The target, a PH domain-containing protein from Secundilactobacillus odoratitofui: MQSFDEELDQWLDAIMAVPKFASMTAGAQEQVEIIVTVSAQVLVIGYQKQPKEWTTVLLEDLFFNRFVPMLDVSEKREELFDLLPETLLTWFDVLEKNGQLNQADQLRAWVKQHVTQLTALYDPVADKFYAQLMSAMKTAGVNLTDTSAVSQFTKNYLEQHPDEGQALFTKKQ

The starting binder, a 115-residue nanobody: QVQLVESGGGLVQAGGSLRLSCAASGFPFEILVMYWYRQAPGKEREWVAAILPVSDSTEYADSVKGRFTISRDNAKNTVYLQMNSLKPEDTAVYYCYVKLGGNYWGQGTQVTVSA

The site was largely helical. The binder's CDR1 lay against target F129, Y130, L133 and V150, its CDR2 against target T154, K155, L158 and F169, and its CDR3 along the target stretch from L121 to Y130. Numbering is sequential along each chain and follows no antibody scheme. All structures and binding effects described here were computed, not measured.

## Round 1: V54E and G102E

In the binder, V54 rested against target T154 and K155, while G102 only grazed target V68. Changing both to glutamate decreased predicted affinity, and the start remained the running best. The variant could not be placed reliably, so contacts offered no explanation.

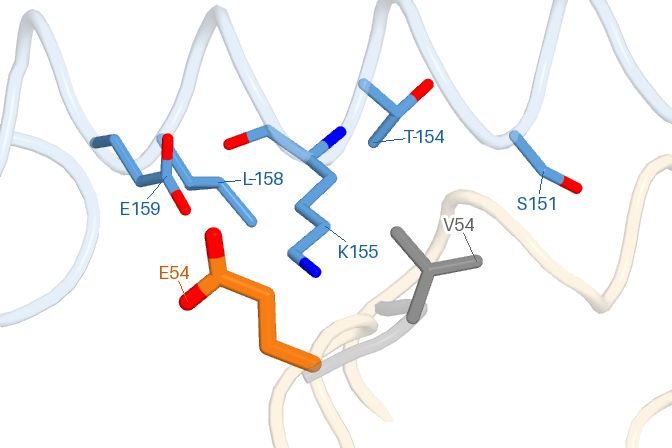
V54E laid onto the earlier design's pose near target T154, K155 and L158, with the old side chain gray, the new one orange and target residues blue. Only one of the repeated predictions is pictured each time, with dashes for its possible hydrogen bonds; a bond that most other predictions lack is treated as absent in the text.

## Round 2: P53V and V54L

These mutations replaced CDR2 neighbors that together covered target T154, K155 and L158. The result was a predicted loss, and neither was kept. No dependable pose emerged. Removing proline may have loosened the loop, although the larger leucine could also have contributed.

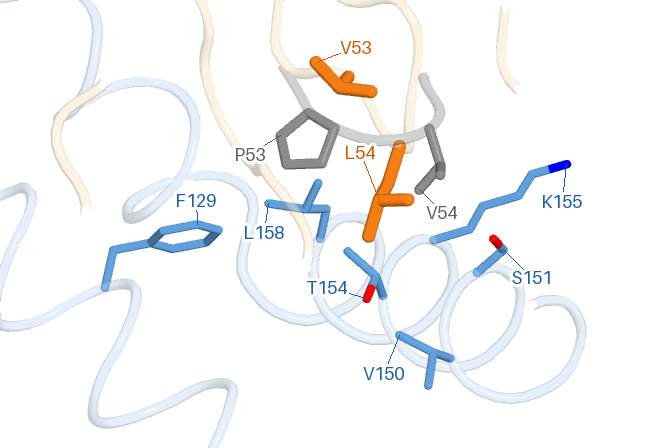
P53V and V54L laid onto the earlier design's pose near target T154, K155 and L158.

## Round 3: E30Q and L100Y

Binder E30 had touched target T147 and V150, and binder L100 had leaned on target Y130. Predicted affinity increased, making this variant the running best.

Both new residues kept those partners. Binder Y37 also reached target K172, while framework contacts with target T116 and Q117 thinned. A neutral amide may have suited the uncharged patch, and tyrosine offered an aromatic partner for target Y130, but the two effects were not separated.

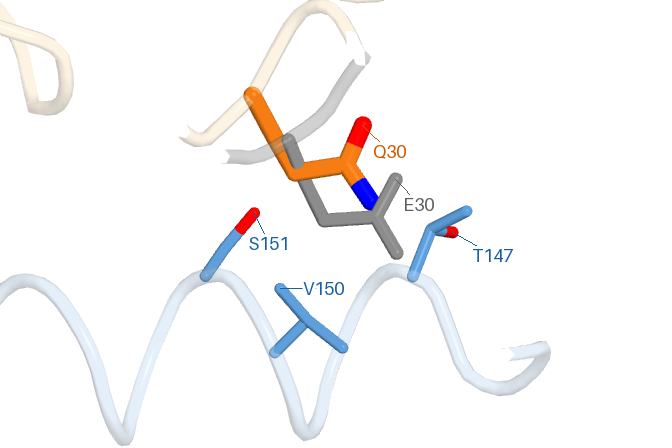
E30Q beside target T147, V150 and S151.

## Round 4: L32V, E59F and Y100L

Binder L32 brushed target Y130, binder Y100 lay against that same ring, and binder E59 met target F169. A large predicted loss followed, and the set was dropped. No reliable complex was modelled. Giving up the tyrosine might have mattered, but so might either accompanying mutation.

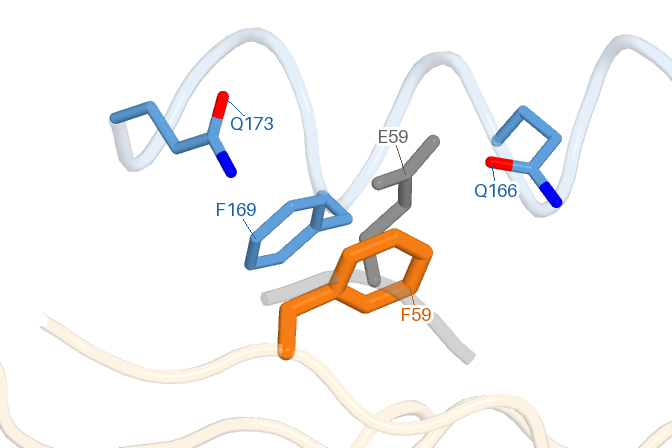
E59F with target Q166, F169 and Q173.

## Round 5: V54D

In the running best, binder V54 touched only target K155. Aspartate here brought a predicted gain and was carried forward.

D54 contacted both target K155 and L158. Elsewhere, binder R45 regained target Q117 and binder Y37 left target K172. A negative charge near the lysine plausibly helped, though D54 showed no salt bridge. The loss with glutamate in round 1 could therefore have reflected its extra length or the accompanying G102E.

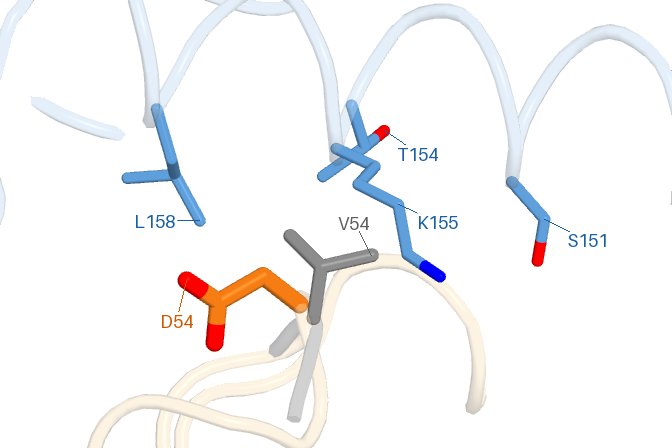
V54D near target T154, K155 and L158.

## Round 6: G101N

Binder G101, in CDR3, had no lasting contact with the target. With asparagine, predicted affinity was essentially unchanged, and the running best kept its glycine. The new side chain found no steady partner either, which probably explained the indifference.

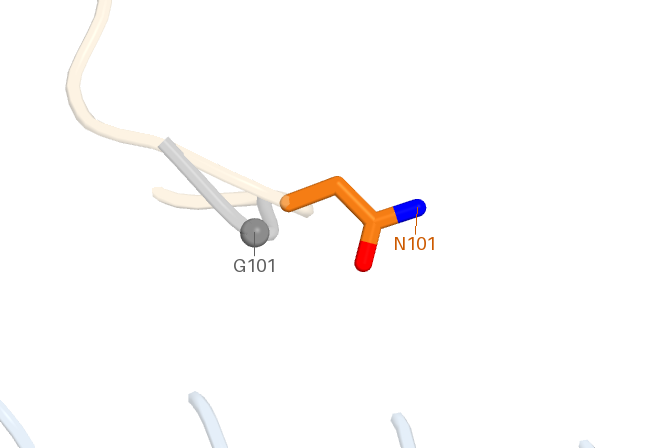
G101N, with no target residue close enough to be drawn.

## Round 7: P28L, Q30P and L52N

Binder P28 had no steady partner, binder Q30 touched target T147 and V150, and binder L52 sat among target L158, G165, L168 and F169. Together the mutations decreased predicted affinity and were discarded.

Binder L28 reached target V150 and binder P30 added target S151, but binder N52 retained only target F169. Other contacts shifted too, and the salt bridge from binder K99 to target D127 broke. A polar amide in a hydrophobic patch was a plausible, though not isolated, cause.

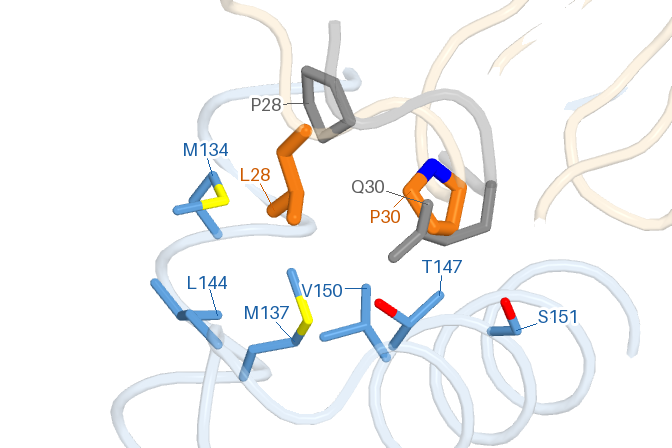
Q30P and P28L near target T147, V150 and S151.

## Round 8: K99R, G101N and N103K

Binder K99 had touched target D123 and A126 and formed a salt bridge with target D127. Binder G101 was unengaged, while binder N103 met target L121 and hydrogen-bonded to the backbone of target A120. The three mutations increased predicted affinity and entered the running best.

R99 now formed its salt bridge with target D123, which binder K103 also touched while keeping the backbone bond. Binder N101 met target P69 and hydrogen-bonded to target K76, and binder Q1 bonded to target R66. Positive charge around the target aspartate probably helped. Since G101N alone had been neutral, its new contacts seemed to depend on its altered neighbors.

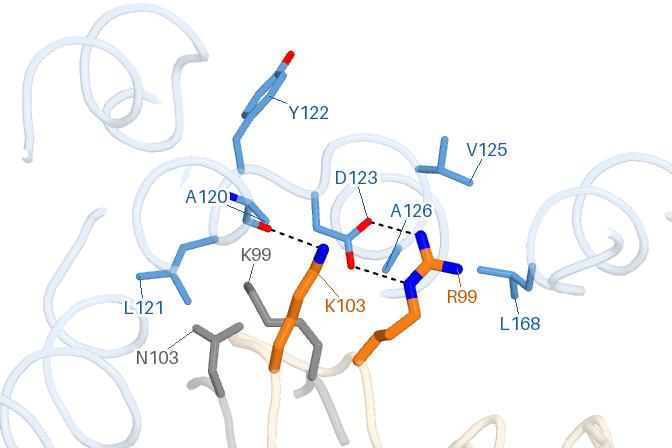
K99R and N103K with target A120, L121, D123 and A126.

## Round 9: I31N and L52I

Binder I31 nestled against target Y130, L133 and M134, and binder L52 against target L158, G165 and F169. Predicted affinity decreased sharply, so the running best stood. The variant had no trustworthy pose. Asparagine may have been too polar for its surroundings, or isoleucine's branching may have fitted poorly.

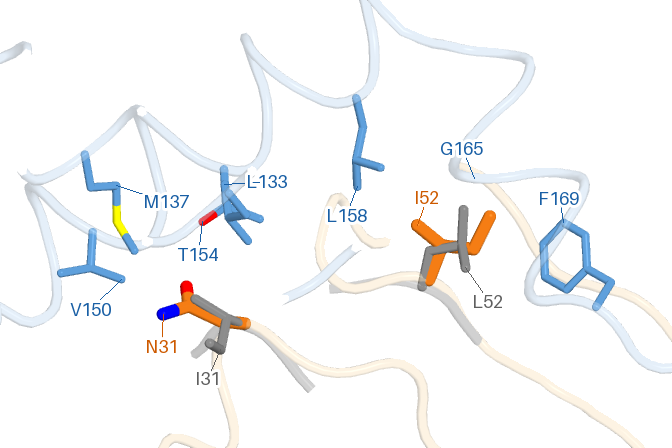
I31N and L52I laid onto the earlier design's pose near target L133, L158 and F169.

## Round 10: Q30S, L52F and K103N

Each binder CDR changed at one position: Q30 beside target T147 and V150, L52 beside target L158, G165 and F169, and K103 beside target A120 and D123. The predicted loss was large, and nothing was retained. Without a reliable pose, this round could not show which mutation was responsible.

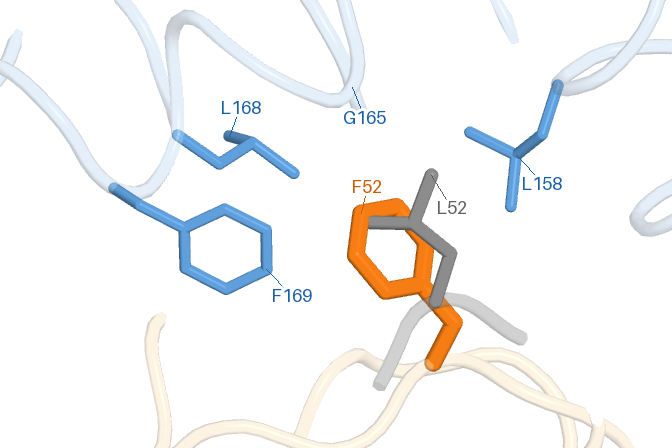
L52F with target L158, G165, L168 and F169.

## Round 11: Q30S

This mutation alone shortened the binder side chain lying on target T147 and V150. It was enough for a large predicted loss, and glutamine stayed. Again no convincing pose appeared. Glutamate and glutamine had both spanned this patch, so serine was perhaps too small to cover it.

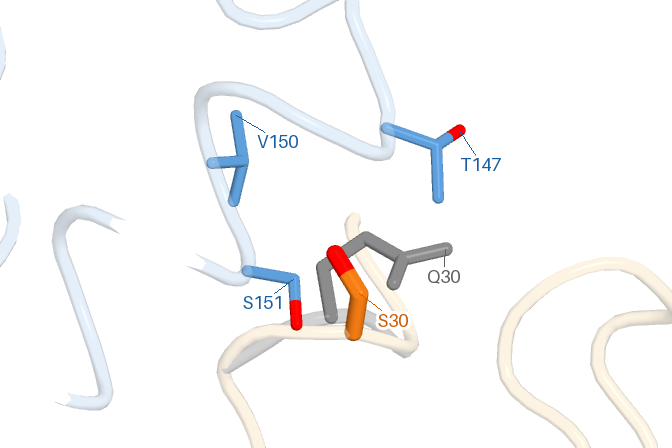
Q30S beside target T147, V150 and S151.

## Round 12: L52F

Phenylalanine, now on its own, replaced the binder leucine that touched target L158, G165 and F169. Predicted affinity decreased steeply, and leucine was retained.

F52 kept target L158 and G165 but lost target F169, as did binder A50. In CDR1, contacts from Q30 to target T147 and from I31 to target Y130 also vanished. The ring was probably too bulky, shifting the binder enough to disturb a second loop.

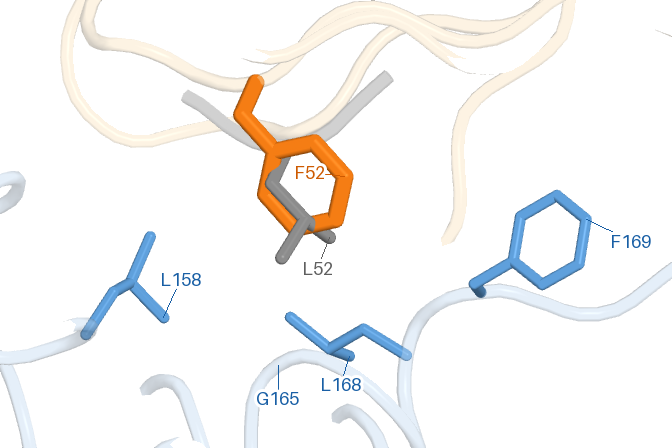
L52F among target L158, G165, L168 and F169.

## Round 13: K103R

Binder K103 lay against target A120 and D123, hydrogen-bonding to the alanine's backbone. Arginine produced a predicted loss and was not adopted.

R103 preserved those contacts and even added a salt bridge to target D123, while binder Q1 lost its bond to target R66. The contacts did not clearly explain the result, and an extra salt bridge evidently guaranteed no predicted gain.

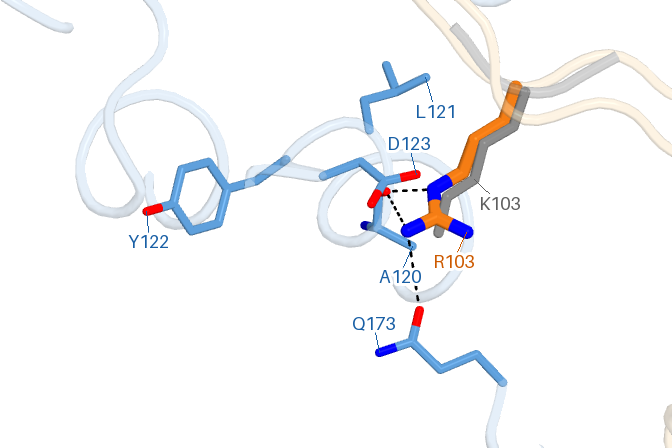
K103R near target A120, Y122 and D123.

## Round 14: A50W, E59I and N101W

Binder A50 and E59 both touched target F169, and binder N101 engaged target P69 and K76. A large decrease in predicted affinity ruled out the combination. No pose could be assigned with confidence. Two tryptophans in place of small residues may have crowded the interface, although E59I could not be cleared.

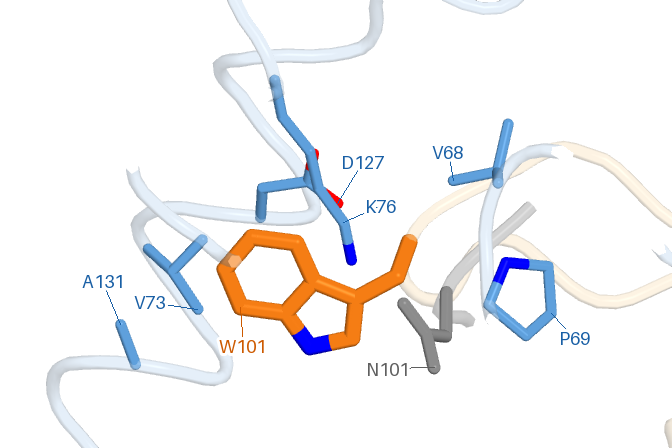
N101W with target V68, P69 and K76.

## Round 15: Y35G, S57N and K103R

Binder Y35 hydrogen-bonded to the backbone of target L168, binder S57 skimmed target F169, and binder K103 met target A120 and D123. Predicted affinity stayed about level, leaving the running best in place.

G35 made no steady contact, N57 settled against target F169, and R103 again paired with target D123. Binder I31 and R99 gained backbone hydrogen bonds to target Y130, while bonds to target R66 and K76 disappeared. These changes may have offset one another.

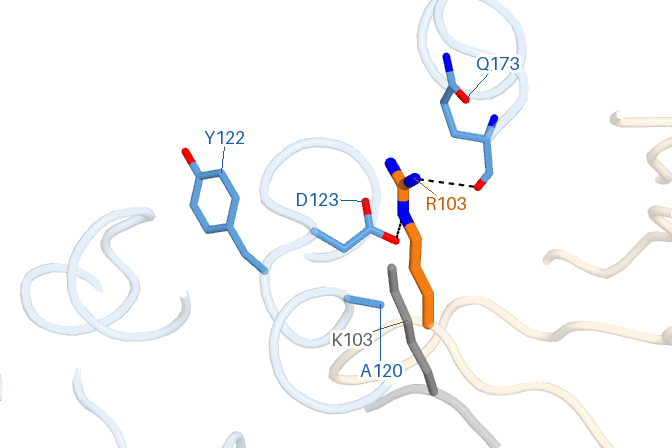
K103R beside target A120, Y122, D123 and Q173.

## Round 16: P53Y

Binder P53 pressed against target T154 and L158. Tyrosine caused a large predicted loss and was rejected. The variant had no reliable pose, as in round 2, suggesting that proline's compact ring or its constraint on the backbone suited this loop.

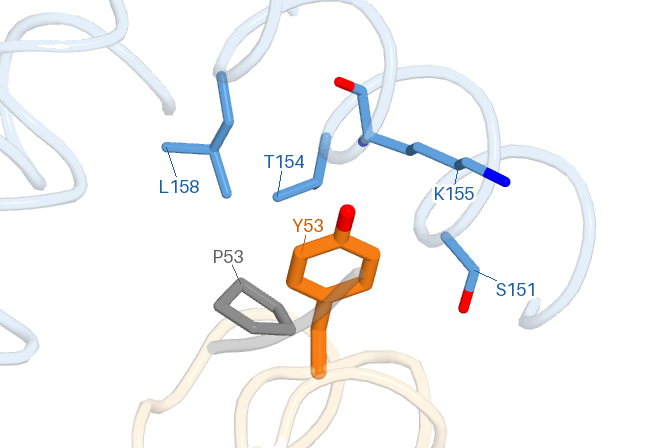
P53Y near target T154, K155 and L158.

## The final design

The best design overall came from round 8: QVQLVESGGGLVQAGGSLRLSCAASGFPFQILVMYWYRQAPGKEREWVAAILPDSDSTEYADSVKGRFTISRDNAKNTVYLQMNSLKPEDTAVYYCYVRYNGKYWGQGTQVTVSA

It carried E30Q, V54D, K99R, L100Y, G101N and N103K. Its interface was modelled with confidence, and its predicted gain over the start was large.

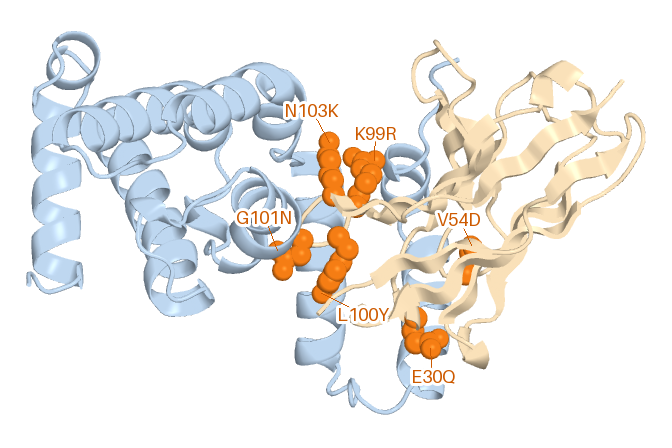
The whole final complex, with the target pale blue, the binder pale orange and side chains that differ from the start as orange spheres.

The predictions favored closely fitted nonpolar side chains at the center: binder I31 against target Y130, L133 and M134, and binder A50, L52 and P53 across the surface bearing target L158 and F169. Binder Q30 covered target T147 and V150, and the aromatic Y100 of CDR3 met target Y130.

Around that center they favored complementary charge and hydrogen bonding, with acidic binder D54 and D56 near target K155, basic binder R99 and K103 near target D123, and binder N101 bonded to target K76.

Single mutations argued against serine at binder position 30, bulky aromatics at 52 or 53, and arginine at 103. Polar residues at binder positions 31 or 52 and tryptophans at 50 or 101 also accompanied predicted losses, but were tried only in combination, so the case for avoiding them was less certain.